# Designing a nanobody against a Streptomyces CPCC domain protein

The target is a cysteine-rich CPCC domain-containing protein from Streptomyces: MNKDPEYVCRICGFDFEDVATWECGFPQYVICICCGMESGLEDTDLEKVRNYRAEWVANGALWASPRHQPENWDVLAQMANISAGWR

The starting binder is a 122-residue nanobody: QVQLQESGGGLVQAGGSLRLSCAAAGRTSGIASMGWFRQAPGKEREFVGTMNWGSDTTYYADSVKGRFIISRDNAKNTVYLQMNSLKPEDTAVYYCAAAWRDSSTGRWYIYWGQGTQVTVSS

Here is the predicted structure of the unmutated complex.
């Protein structure tokens, strides 16, 4: 069980930098501005993570908060941030 | 909208080199990045590296940094993966991927090639 804080969205790889999405195995109920997942809901195990990711990609990988989408955003590079256990 | 075709896979001994190519066809003007993923038997598809089309910036998985180089042709529609110092654990089907953006809707689409087998023998 990893006790370190998680700063990267399990779904889409968005890096919250200094806001933990999971800490000590507990969800922090942070809503990802990219994929829209709230930590603790449908990101609690790998099957749920993969199901949500597949749906998000199938619908066009839209940002939940479009004004936060960076210029020259690269969805492939962002997904590379996803840790091996959540791919 | 976009079709991707990989080539260059094969059998190579550990320590050897191999160069993969991926040619993009169709509505290629919407391509924002192209990259490579791989899938070994019994494992999930994993990221290898990507190249941003606008800036030519590359990004690599830690497992391949310093050994693999992504490049592209100035003529534009082809991306390459130069694989050096190959190890048996690099054995996988290698897939080309392209991130394509519909500027009218803002939606992103990921297109995949059919894959090319790379086998690294010990």
């Amino acid at each position: 069980m990893n006790k370190d804080p998680e700063y990267v969205c399990r779904i889409c790889g968005f890096d919250f930098e200094d806001v933990a999405t999971w800490e000590c195995g507990f969800p922090q109920y942070v809503i990802c501005i990219c994929c829209g997942m709230e930590s603790g809901l449908e990101d609690t195990d790998l099957e749920k993570v993969r199901n949500y990711r597949a749906e998000w990609v199938a619908n066009g990988a839209l940002w939940a908060s479009p004004r936060h989408q960076p210029e020259n955003w690269d969805v492939l590079a962002q997904m590379a941030n996803i840790s091996a256990g959540w791919r | 909208q976009v079709q991707l075709q990989e080539s260059g896979g094969g059998l190579v001994q550990a320590g050897g080199s191999l160069r993969l190519s991926c040619a993009a066809a169709g509505r290629t003007s919407g391509i924002a990045s192209m990259g490579w993923f791989r899938q070994a038997p019994g494992k999930e598809r994993e990221f290898v590296g990507t190249m941003n089309w606008g800036s030519d910036t590359t990004y690599y998985a830690d497992s391949v940094k310093g050994r693999f180089i992504i490049s592209r042709d100035n003529a534009k529609n082809t991306v390459y993966l130069q694989m050096n110092s190959l190890k048996p654990e690099d054995t996988a089907v290698y897939y080309c991927a392209a991130a394509w953006r519909d500027s009218s809707t803002g939606r992103w689409y990921i297109y995949w090639g059919q894959g090319t087998q790379v086998t690294v023998s010990s």

The site combines a helical stretch of the target, including V75, L76, A77 and A80, with loops around G60 and W73. The nanobody's framework and its three binding loops, CDR1 to CDR3, all make contact, and its F37, A97, A99 and I110 gather around target L76. Residues are numbered sequentially along each chain, not by an antibody scheme. Every structure and outcome here is computed rather than measured. Each design is built on, and compared with, the best so far: the incumbent.

1. Is the R107→T design predicted to improve on the incumbent? No, it is a large step backward. In CDR3, R107 hydrogen-bonds to the backbone of target N59 and lies against G60 and L62. Threonine is probably too short to cover that loop, and the design has no reliable modelled placement on the target.

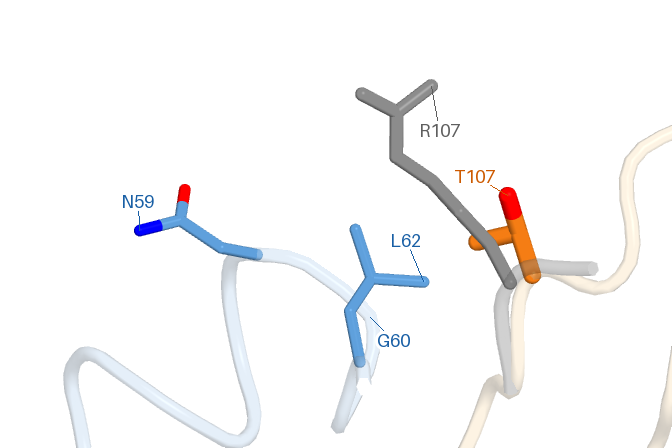
R107→T beside target N59, G60 and L62, with the old side chain in gray, the new one in orange and target residues in blue. In every panel, a dashed line is a polar contact in that particular model; the text goes by what most predictions agree on, which may be fewer bonds.

2. Is predicted binding worse or better with M34→L? Worse. This CDR1 methionine only grazes target L76, and with leucine the binding arrangement becomes uncertain. So slight a contact explains little, though a branched side chain may fit the nanobody's own interior differently.

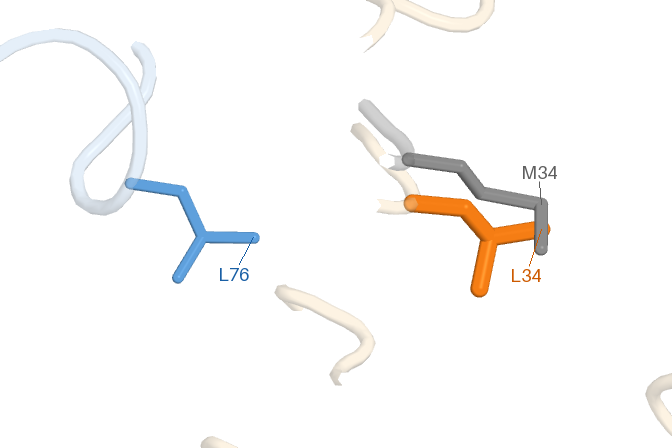
M34→L with target L76.

3. How does a design with G35→D, N52→R and A97→V compare in predicted affinity? It falls far short of the incumbent, with no dependable pose. Binder G35 and A97 both sit by target L76, while N52 brushes N72 and D74. Charge and bulk beside the leucine could be costly, but no single substitution can be blamed.

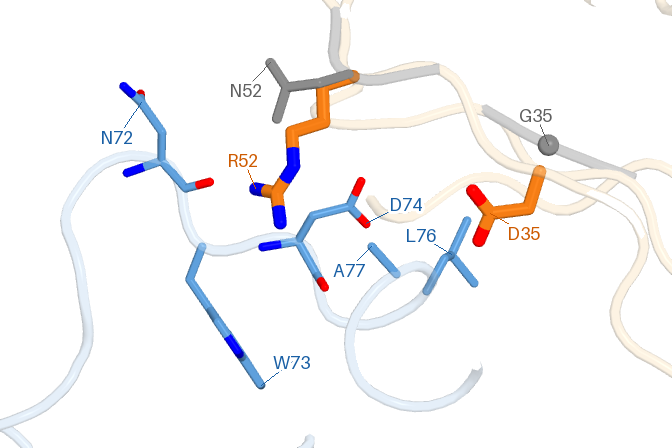
N52→R and G35→D, laid onto the incumbent's pose, with target N72, W73, D74, L76 and A77.

4. What does R101→A do to the modelled strength of the complex? It weakens it greatly, and no convincing pose remains. In the incumbent, this CDR3 arginine makes only glancing contact with target Q69, so the contacts do not explain a loss this large.

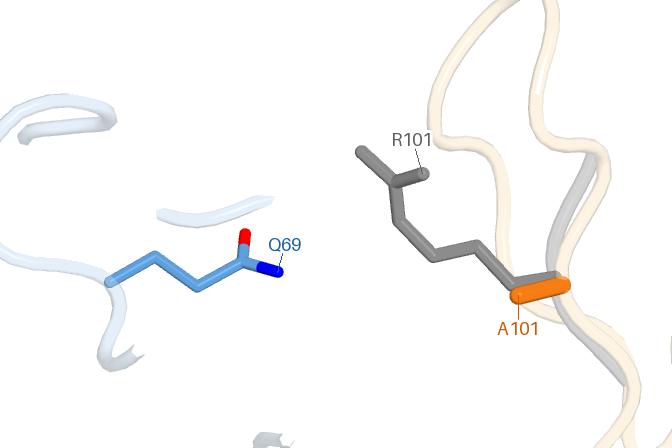
R101→A with target Q69.

5. Would swapping the incumbent for the N52→Y design improve predicted binding? No, it is a setback. N52, in CDR2, lies at the edge of contact with target N72 and D74. An aromatic ring may be too bulky for this polar spot, though its placement is too uncertain to tell.

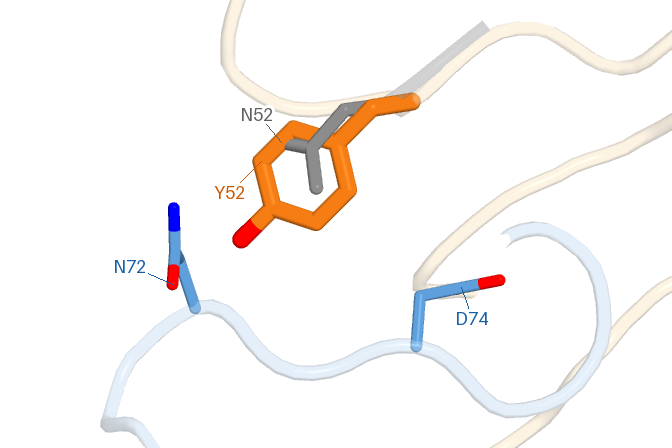
N52→Y near target N72 and D74.

6. How does I110→V alter the computed interaction? The interaction is diminished. I110, in CDR3, rests against the hydrophobic target residues V75 and L76. Valine is one carbon smaller and plausibly covers them less well, but there is no trustworthy pose to confirm it.

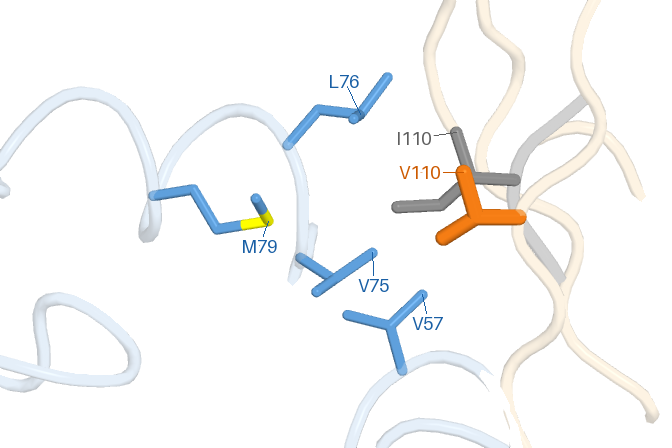
I110→V with target V57, V75, L76 and M79.

7. Are G35→D, Y59→D and W108→N together predicted to be an improvement? No, they are a major step backward, leaving the docking unresolved. In the incumbent, Y59 meets target A77, while W108 leans on W73 and shares a backbone hydrogen bond with G60. Losing both rings could hurt, as could placing a charge near target L76.

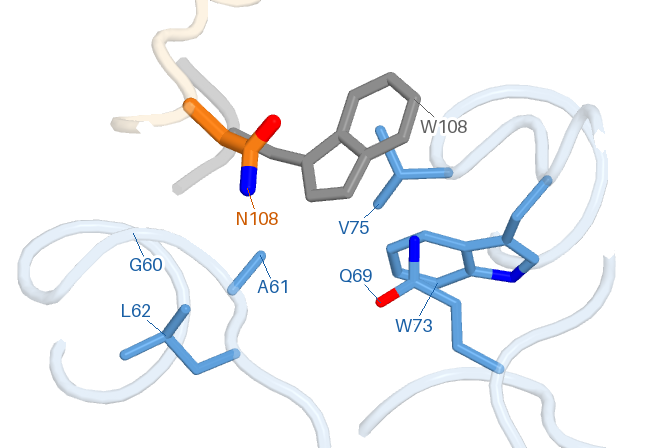
W108→N, laid onto the incumbent's pose, with target G60, A61, L62, Q69, W73 and V75.

8. Is binding expected to be worse or better with M34→Q, N52→R and A99→L? Worse, and without a clear pose. Binder A99 fits against target L76, M34 skims it, and N52 lies near N72 and D74. Leucine at 99 might crowd the site, but its effect cannot be separated from the other two changes.

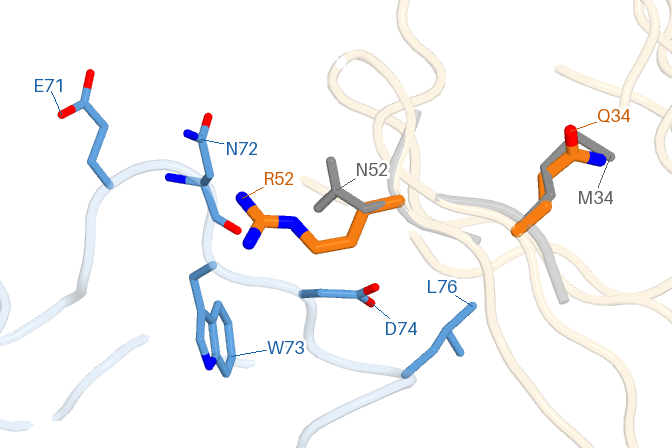
N52→R and M34→Q, laid onto the incumbent's pose, with target E71, N72, W73, D74 and L76.

9. How does the S33→D design compare in predicted affinity? It falls far below the incumbent. S33, in CDR1, hydrogen-bonds to target D74. Aspartate would bring one negative charge up against another, a likely reason that this design finds no settled position on the target.

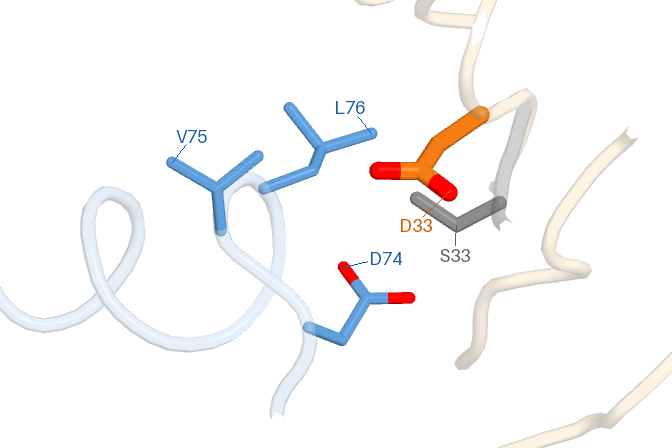
S33→D beside target D74, V75 and L76.

10. How does R107→K alter the modelled interaction? It leaves it about the same, so the incumbent stays. Lysine loses the hydrogen bond to target N59 but still lies along G60 and L62. Set beside the threonine result, this suggests that a long, positively charged side chain matters more than that particular bond.

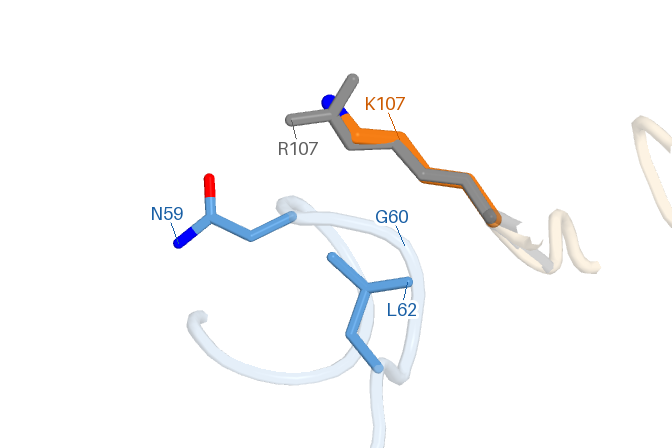
R107→K with target N59, G60 and L62.

11. Would adopting G35→V, T50→A and W108→Q improve predicted binding? No, it is a severe setback, with no credible pose. The substitutions add bulk near target L76, trim a side chain that meets A77 and remove the ring that rests on W73. Any of these could contribute.

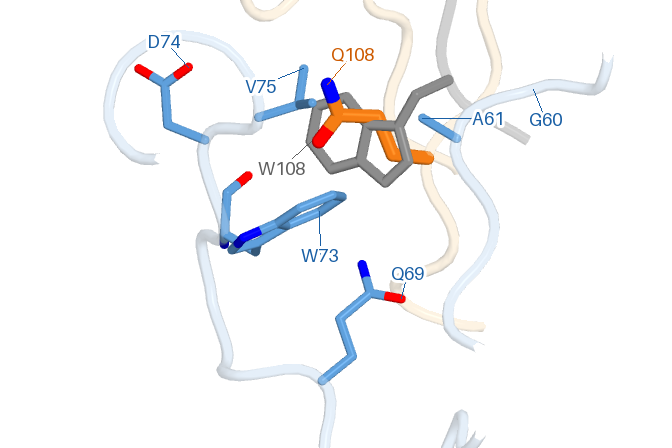
W108→Q with target G60, A61, Q69, W73, D74 and V75.

12. What does S55→V do to the predicted strength of the complex? It strengthens it, and this design becomes the incumbent. The CDR2 serine has no consistent target contact, whereas valine sits against N72. Framework residue F47 also picks up target A77. The extra nonpolar surface may help seat the nanobody more snugly.

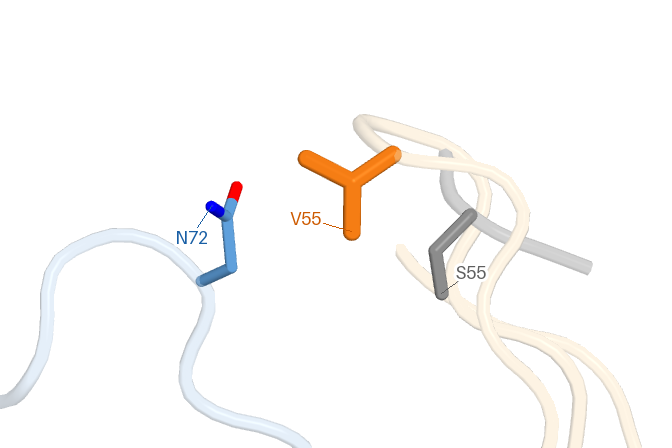
S55→V beside target N72.

13. With V55 in place, is I110→L predicted to be an improvement? No, it is a step backward. Leucine keeps the contact with target L76 but trades V75 for V57. Since leucine and isoleucine are the same size, shape seems to matter here as well as hydrophobicity.

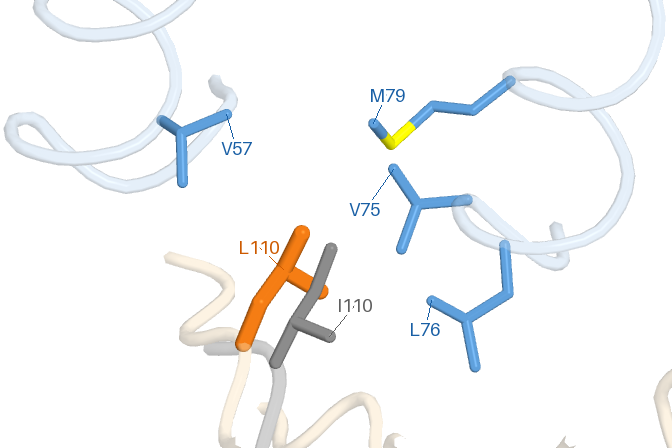
I110→L with target V57, V75, L76 and M79.

14. Is computed binding worse or better with G54→S, R107→G and I110→F? Worse. Binder F110 keeps target V75 and L76 and adds V57 and A61, while W108 gains A61 and V75. However, G107 scarcely reaches target G60 and L62, and the bond to N59 is gone. Position 54 grazes N72 either way. Losing the long side chain at 107 may outweigh the new contacts, which would fit design 1.

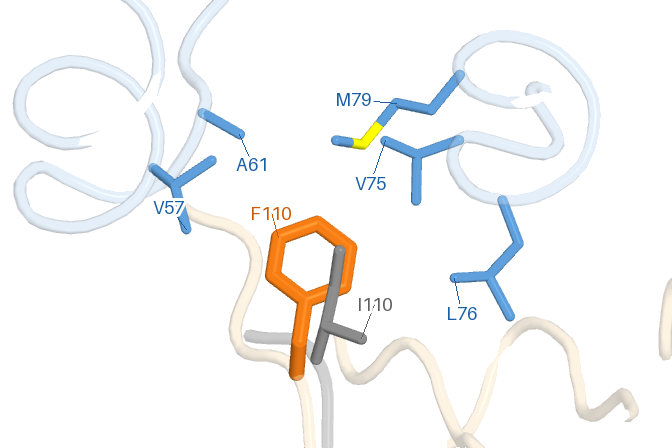
I110→F with target V57, A61, V75, L76 and M79.

15. How does the W108→Y design compare in predicted affinity? It outperforms the incumbent, and Y108 is carried forward with V55. Tyrosine preserves the backbone bond to target G60 and the contact with W73, while adding V75 and a hydrogen bond to Q69. Neighbouring binder Y109 now meets G60. A smaller ring with a polar tip appears to suit this partly polar surface.

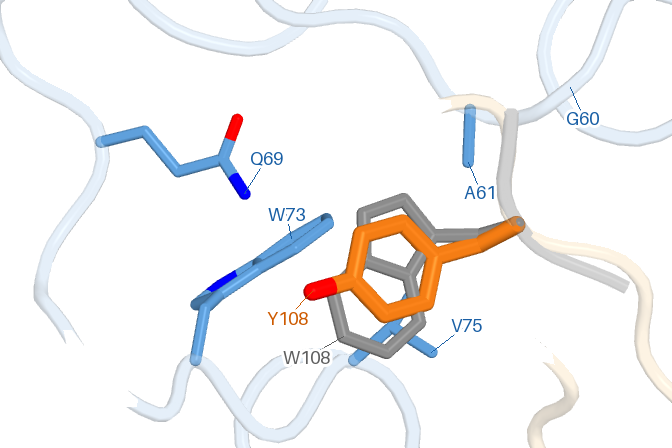
W108→Y with target G60, A61, Q69, W73 and V75.

16. How do S33→V, G54→A and I110→F alter the modelled interaction? The interaction is enhanced, and all three are kept. V33 exchanges the hydrogen bond to target D74 for close contact with D74 and L76. In the incumbent, I110 now rests only on L76, whereas F110 spans V57, A61, V75 and L76. Position 54 still just brushes N72, and binder Y109 loses G60. Broader hydrophobic coverage is a plausible explanation, though no substitution is tested alone.

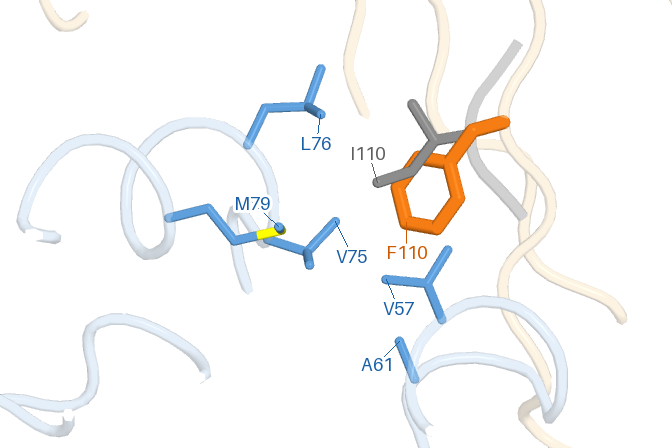
I110→F among target V57, A61, V75, L76 and M79.

The best design overall carries S33→V, G54→A, S55→V, W108→Y and I110→F. It is predicted to bind far better than the starting nanobody, and its interface is modelled with confidence.

Its sequence is: QVQLQESGGGLVQAGGSLRLSCAAAGRTSGIAVMGWFRQAPGKEREFVGTMNWAVDTTYYADSVKGRFIISRDNAKNTVYLQMNSLKPEDTAVYYCAAAWRDSSTGRYYFYWGQGTQVTVSS

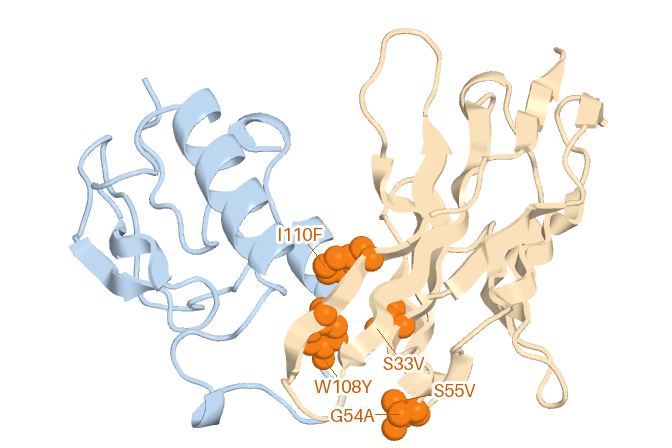
The final complex, with the target in pale blue, the binder in pale orange and the side chains that differ from the start as orange spheres.

What does this target want from a binder? The predictions favor a close, largely hydrophobic fit around target L76, supplied by binder V33, F37, T50, A99 and F110, with F47 and Y59 covering neighbouring A77. The best design has phenylalanine at 110, reaching across to target V57 and A61, while valine and leucine there both trail isoleucine.

Along the target's G60 loop, the predictions favor a long, positive side chain at binder position 107, either arginine or lysine, and an aromatic ring at 108, preferably tyrosine. That ring keeps its contacts with target W73 and V75 in the final model, although the bond to Q69 no longer features. Near target N72, they favor valine at 55 and the original asparagine at 52. In the final model, binder N52 hydrogen-bonds to the backbone of target N72, and binder T50 to target D74.

The predictions argue against aspartate at binder position 33, facing target D74, and against a short side chain at 107, tyrosine at 52 or leucine at 34. They also favor keeping R101, despite its faint contact. Every design that replaces G35 or removes the ring at 108 fares far worse, so both changes are best avoided, with the caveat that they only ever appear alongside other substitutions.